# Side-chain replacements in a minibinder against a DUF3052 protein

The target is a DUF3052 domain-containing protein from Cytophagales.

Target sequence: MDPLLKKLNYKENTKIFIGNAPKDLDEKMKDWIDQGLVTNLPQEAGFFLFFAQTEEEIRVNYEAVHANIQNDEIFWMAYPKGTSKKYKAVINRDKGWAFLGKSGFEGVRQVAIDEDWSALRLRKLEFIKKLTRKNRMTLA

Starting binder sequence: MTAEEFVKVLGELSKEELDILQNALLFYAGTDESPEEYKKKSAEEILSILEKAKYYLEEDEILKEDNPDEYEFLHKFLSEVIEAFKQ

Computed backbone of the complex, before any changes:
Amino acid sequence: MDPLLKKLNYKENTKIFIGNAPKDLDEKMKDWIDQGLVTNLPQEAGFFLFFAQTEEEIRVNYEAVHANIQNDEIFWMAYPKGTSKKYKAVINRDKGWAFLGKSGFEGVRQVAIDEDWSALRLRKLEFIKKLTRKNRMTLA
Amino acid sequence: MTAEEFVKVLGELSKEELDILQNALLFYAGTDESPEEYKKKSAEEILSILEKAKYYLEEDEILKEDNPDEYEFLHKFLSEVIEAFKQ
């Protein structure tokens, strides 16, 4: 298994839907496509990975396929790191998530994809058995 | 423990262990530093970062459930190093 997919909690035999992937990850994305892991049909996917450089892109990516991310599918939103030399970072751990919070999602895990991109895993509050964090997206 | 000793401890981690720790420090404490950057911090600053991370880690029932081996590594590492800074 690709180490990045392992980091992202990928489960074998799950199809991946990818939204707005940056060109600098084209080789990685092509590798996943060549392995038959990727679908362009969001209703077939159990794993969603989006890339967003702005709050508007978070909203647009989500709204395009939101009907297919309501049953606790694996959902990651990647965004540029503050340390990136290639991308302007306007989203960070604490900012940019109000729309998804209003849509009922909490950020539950964060990983580095590479030197330029972080990813936040999102789950709907209704599927989280116990959430004790006081700083919640859904309460913002 | 000193900042230099902490950087040495980070250097003894496997690549996977360091990645897990760095992701956790960013998520829980908001710190996105390479290991060498900790040489520029006081022991008190480093201890503050580690204690903040441990506090939120202990509240994170989702990580305990979804990635228990990561949780166990992080909890053990942070507990031991925090204790070393306090001595």

All structures and binding outcomes here are computed predictions, and none has been measured in an experiment.

## The binder's contacts around target V108, R109 and R121

Round 1 makes the replacement N67→Y in a loop of the starting binder, and the variant is predicted to bind more weakly. The asparagine only grazes target N9 and R109. With tyrosine, the model cannot place the binder reliably, so there are no new contacts to read. A large ring may be hard to accommodate here. The starting design remains the running best.

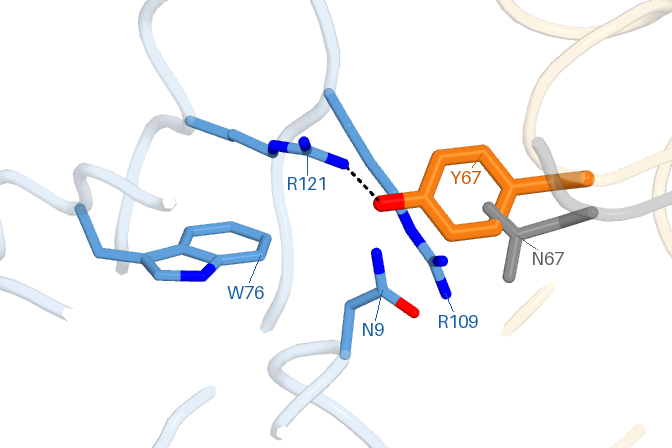
Binder N67→Y beside target N9, W76, R109 and R121, with the old side chain in gray, the new one in orange and target residues in blue. Each close-up shows one of several predicted models, with close polar atoms joined by dashes; a bond that most other predictions lack is treated as absent in the text.

Round 2 combines E59→K and D60→N, a pair expected to hurt. Binder E59, in helix 4, rests against target T132, and the loop residue D60 brushes target V108. The variant has no dependable bound arrangement. Both replacements remove negative charge near a lysine- and arginine-rich part of the target, which may be the cost, but their effects cannot be separated. Neither is kept.

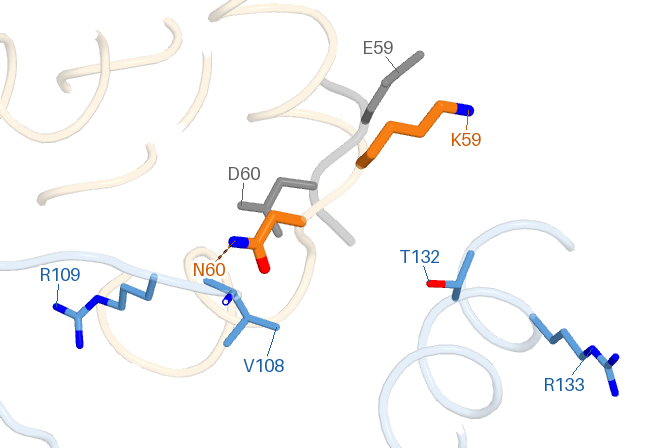
Binder E59→K and D60→N, with target V108, R109, T132 and R133.

Round 3 tests D60→V alone, and predicted binding is essentially unchanged. The valine trades a faint contact with target V108 for equally faint ones with target K130, L131 and T132. Elsewhere, binder E61 gains a salt bridge to target K130 and binder N67 settles against target R109, with no net benefit. The acid at position 60 appears dispensable, which casts some suspicion on E59→K in the previous round. The running best keeps D60.

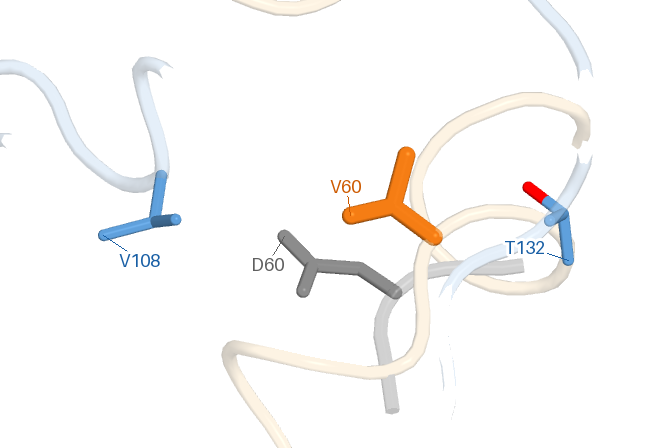
Binder D60→V, with target V108 and T132.

In round 4, D66→E in helix 5 gives a design predicted to bind more tightly. Both acids form a salt bridge with target R121. Glutamate is longer by a methylene group and may reach the arginine with less strain. Binder Y56 also comes to lie against target R133, so the benefit need not be wholly local. This design becomes the running best.

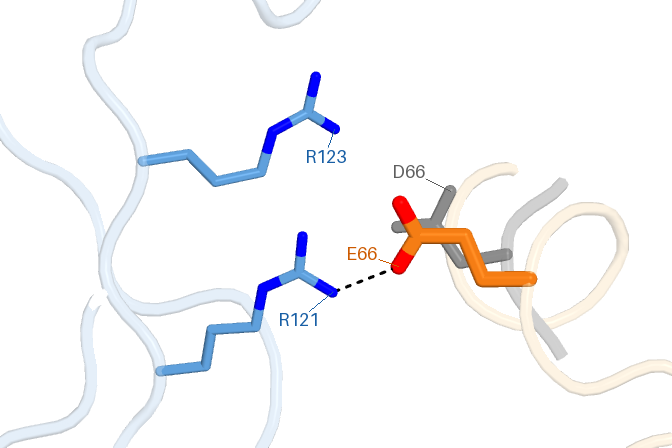
Binder D66→E, with target R121 and R123.

## The target's K81–T83 loop and Q110–A112 strand

Round 5 pairs D32→E with L63→Y, and the predicted binding weakens. At loop position 32, the aspartate only skims target G82 and T83, whereas the glutamate hydrogen-bonds to the G82 backbone. In helix 5, the tyrosine presses against target R109, which the leucine hardly reached. Binder Y56, however, loses its contact with target R133. Closer contact at both replaced sites does not make a better design, and this round alone cannot say which replacement is responsible. The pair is dropped.

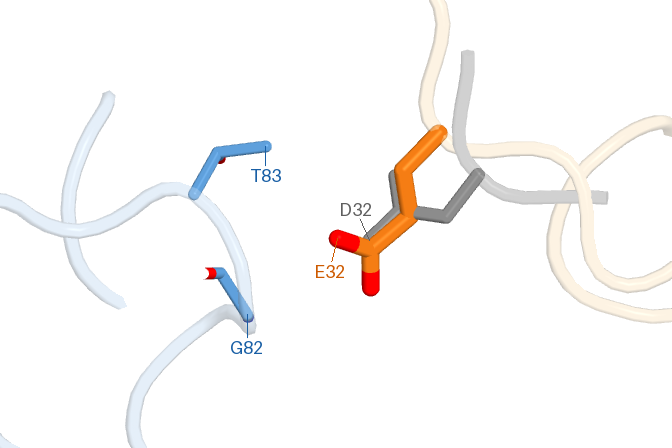
Binder D32→E, with target G82 and T83.

Round 6 introduces N23→S and Y56→E, which together are expected to help. In helix 2, serine preserves the asparagine's hydrogen bond to the backbone of target A112 and its contact with target Q110, while giving up contact with target V111. Binder D19 now also touches target A112, as though the smaller side chain lets the helix sit closer.

In helix 4, the tyrosine lay against target R133 and K134, but the glutamate only just reaches R133. Its charge could still suit this basic patch. The gain belongs to the pair, and both replacements enter the running best.

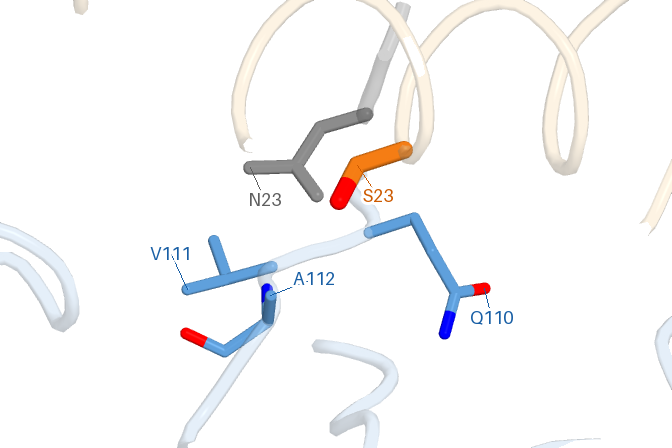
Binder N23→S, with target Q110, V111 and A112.

Round 7 applies D32→E by itself, and the design is predicted to bind more tightly. In the running best, the aspartate already hydrogen-bonds to the backbone of target G82. Glutamate retains that bond and also lies against target K81, probably because of its extra length. This points to L63→Y as the liability in round 5, although the binder has changed at other positions since then. E32 is carried forward.

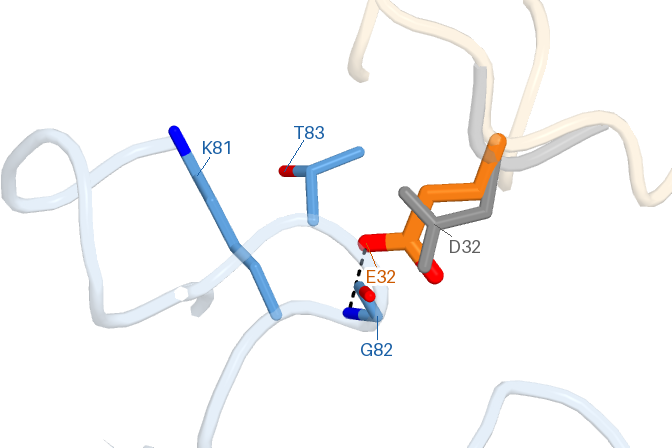
Binder D32→E, with target K81, G82 and T83.

## The end of binder helix 2 and the adjoining loop

Round 8 replaces a helix 2 residue, F27→Q, and is expected to hurt considerably. The phenylalanine nestles against target G107, V108, R109, Q110, L120 and R133, while its backbone hydrogen-bonds to target R93. Glutamine keeps the R93 bond and the Q110 contact, and adds a hydrogen bond to the Q110 backbone, but loses the rest. A new polar bond apparently cannot make up for the broad nonpolar surface of the ring. F27 stays.

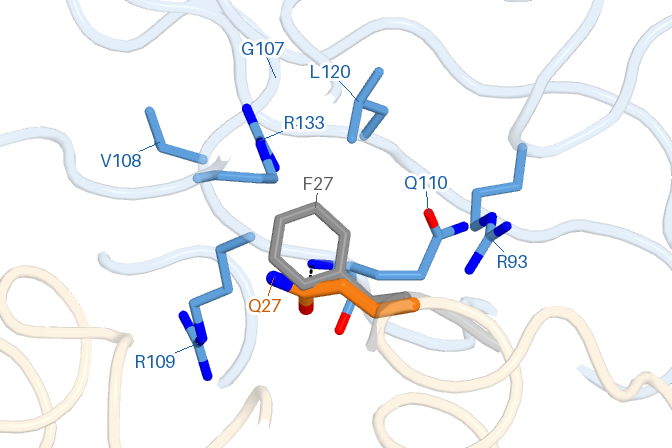
Binder F27→Q, with target R93, G107, V108, R109, Q110, L120 and R133.

With G30→D in round 9, the binder is predicted to bind much more weakly. The glycine, in the loop after helix 2, makes only slight contact with target R93. An acid near an arginine might seem attractive, yet the variant yields no trustworthy complex, and the contacts do not explain why. The loop may need a backbone conformation that favors glycine, or there may be no room for a side chain. The replacement is discarded.

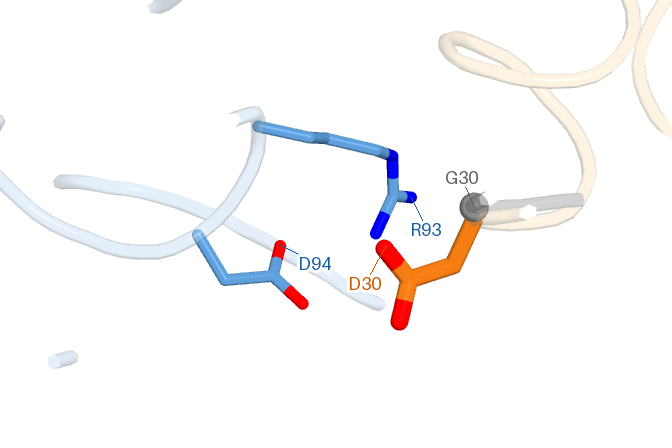
Binder G30→D, with target R93 and D94.

Round 10 combines F27→R and E33→M, and predicted binding falls sharply. Arginine keeps the backbone bond to target R93, lies along target V108, R109, Q110 and R133, and hydrogen-bonds to the backbones of target G107 and V108. It also loses the ring's contact with target L120 and brings a positive charge close to target R133.

At loop position 33, methionine grazes target T83 much as glutamate did. A new salt bridge between binder E56 and target R133 does not rescue the design. Given round 8, the loss of the phenylalanine is the likelier cause, though it is not isolated here. The running best is unchanged.

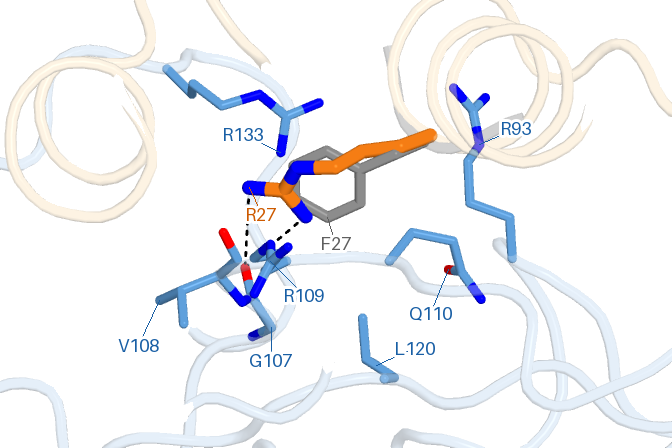
Binder F27→R, with target R93, G107, V108, R109, Q110, L120 and R133.

## The flanks of the target's central strand

Round 11 makes E56→D and E70→R, and the variant is predicted to bind far more weakly. Binder E56 has only marginal contact with target R133, whereas E70, in helix 6, forms a salt bridge with target R109. The model finds no convincing placement for the variant. Turning that ion pair into two facing arginines is the more obvious problem, but the shorter acid at position 56 may contribute. Both glutamates are retained.

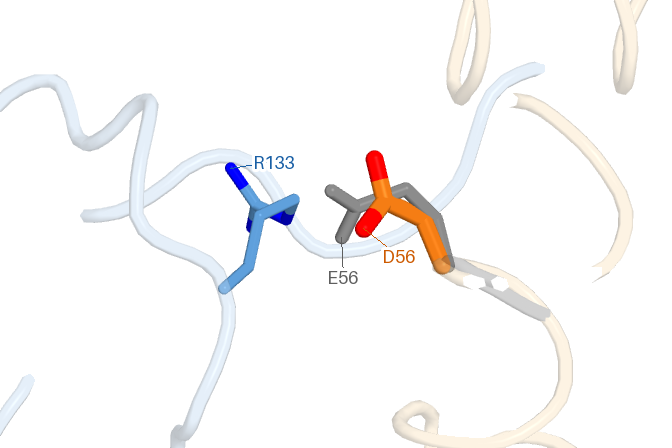
Binder E56→D near target R133, with the variant superimposed on the earlier design's pose.

In round 12, L26→V and E33→K are together expected to help. The local contacts change little: valine in helix 2 rests on target Q110 as leucine did, and lysine, like glutamate, hardly reaches target T83. The differences appear elsewhere, as binder S23 gains contact with target V111 and binder E59 hydrogen-bonds to target T132. A small resettling of the binder could account for this, but neither replacement can be credited alone. Both join the running best.

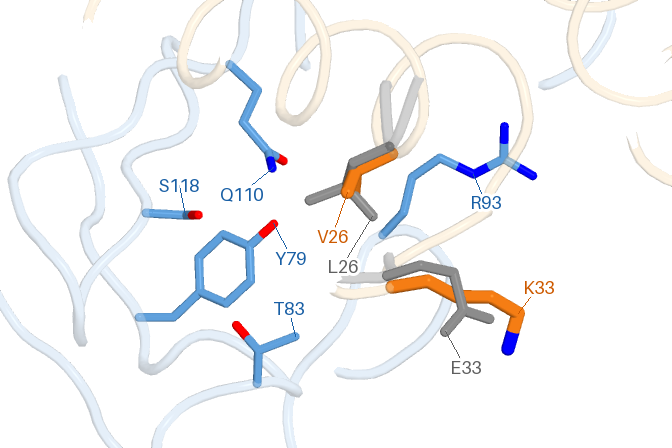
Binder L26→V and E33→K, with target Y79, T83, R93, Q110 and S118.

Round 13 reverses a charge with E66→K, which is expected to hurt badly. The glutamate's salt bridge to target R121 disappears, the lysine finds no lasting partner on the target, and the binder adopts a different pose. Together with round 4, this suggests that position 66 needs a negative charge, preferably on the longer side chain. E66 is kept.

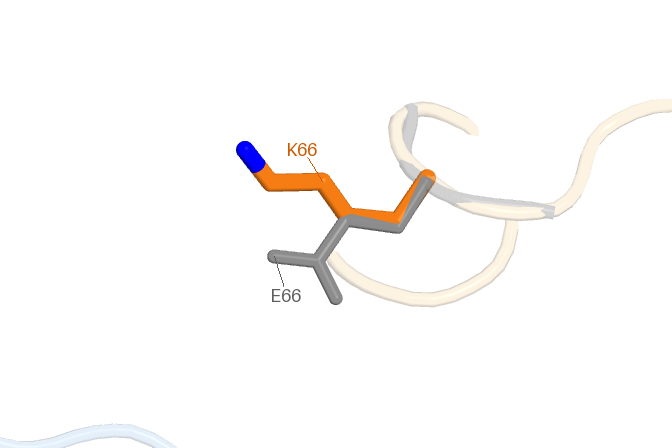
Binder E66→K with the two binder models superimposed and no target residue drawn.

## Binder helix 2 along target Q110

Round 14 tries F27→S, and the result is predicted to bind much more weakly. Serine is too small to cover the surface that the ring occupies across target G107–Q110, L120 and R133, and the model no longer settles on a reliable complex. Small, amide and basic side chains have now all fared poorly in designs altered at this position, consistent with the phenylalanine acting as an anchor. It remains in the running best.

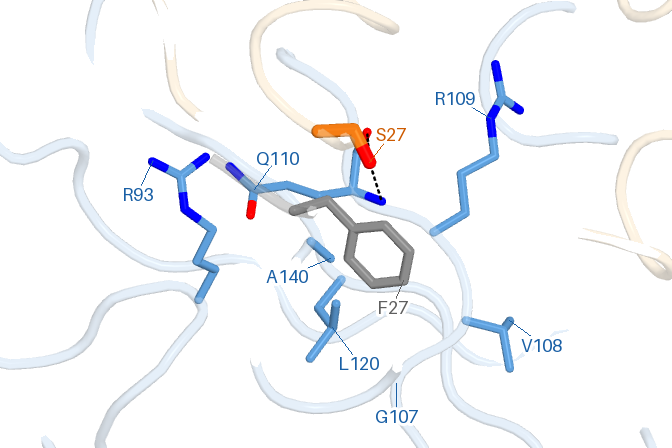
Binder F27→S, with target R93, G107, V108, R109, Q110, L120 and A140.

Round 15 restores a starting residue through S23→N, and predicted binding drops steeply. Asparagine still contacts target Q110 and V111, but it hydrogen-bonds to Q110 in place of the target A112 backbone. Binder D19 loses its contact with A112, and binder K52 ends up near the like-charged target R93.

Asparagine did reach the A112 backbone in the starting design, so it is not incapable of that bond. In the present setting, its extra bulk seems to shift the helix. The result supports a contribution from serine in round 6, and S23 stays.

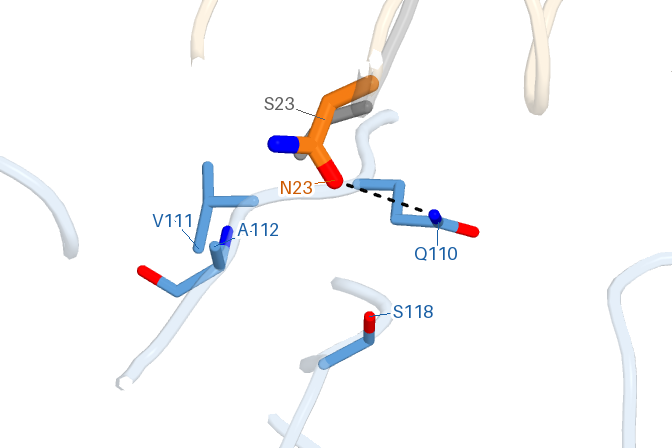
Binder S23→N, with target Q110, V111, A112 and S118.

Round 16 makes V26→N, with no appreciable change in predicted binding. Asparagine maintains the valine's contact with target Q110 and adds a hydrogen bond to it. The bond may only repay the cost of taking a polar group out of water. Position 26 thus appears much more permissive than its neighbor F27. The running best keeps valine.

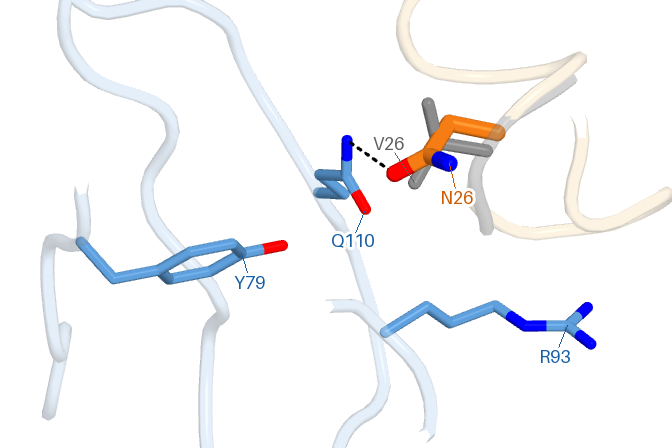
Binder V26→N, with target Y79, R93 and Q110.

## The interface as a whole

The best design overall is the one from round 12, carrying N23→S, L26→V, D32→E, E33→K, Y56→E and D66→E. It is predicted to bind far more tightly than the starting design, and its interface is modelled with confidence.

Final binder sequence: MTAEEFVKVLGELSKEELDILQSALVFYAGTEKSPEEYKKKSAEEILSILEKAKYELEEDEILKEENPDEYEFLHKFLSEVIEAFKQ

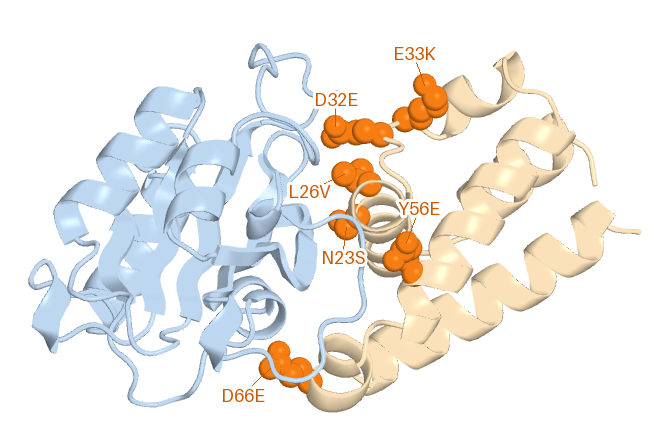
The whole final complex, with the target in pale blue, the binder in pale orange and the side chains that differ from the start as orange spheres.

The predictions favor a binder that lays helix 2 along the target's G107–A112 strand. Binder position 27 is best served by phenylalanine, which covers G107–Q110, L120 and R133 of the target, while the backbones of binder F27 and Y28 hydrogen-bond to target R93. Position 23 favors a small serine that bonds to the target A112 backbone, and position 26 accepts either valine or asparagine. In the following loop, glycine is preferred at 30, and glutamate at 32 reaches target K81 and G82.

Around this core, the predictions favor acids facing the target's basic residues: binder E66 with target R121, binder E70 with target R109, and binder D19 with target K7, although position 19 was never varied. Binder E59 hydrogen-bonds to target T132, and binder I62, also unvaried, supplies nonpolar contact with target V108 and I128.

The changes to avoid are a polar or charged substitute for F27, asparagine at 23 in the final setting, aspartate at 30, tyrosine at 67 and lysine at 66. Positive charge at 59 or 70 and tyrosine at 63 are also suspect, though each was tested only alongside another replacement. Added hydrogen bonds and contacts do not reliably improve predicted binding, and they count for little when the aromatic anchor is lost.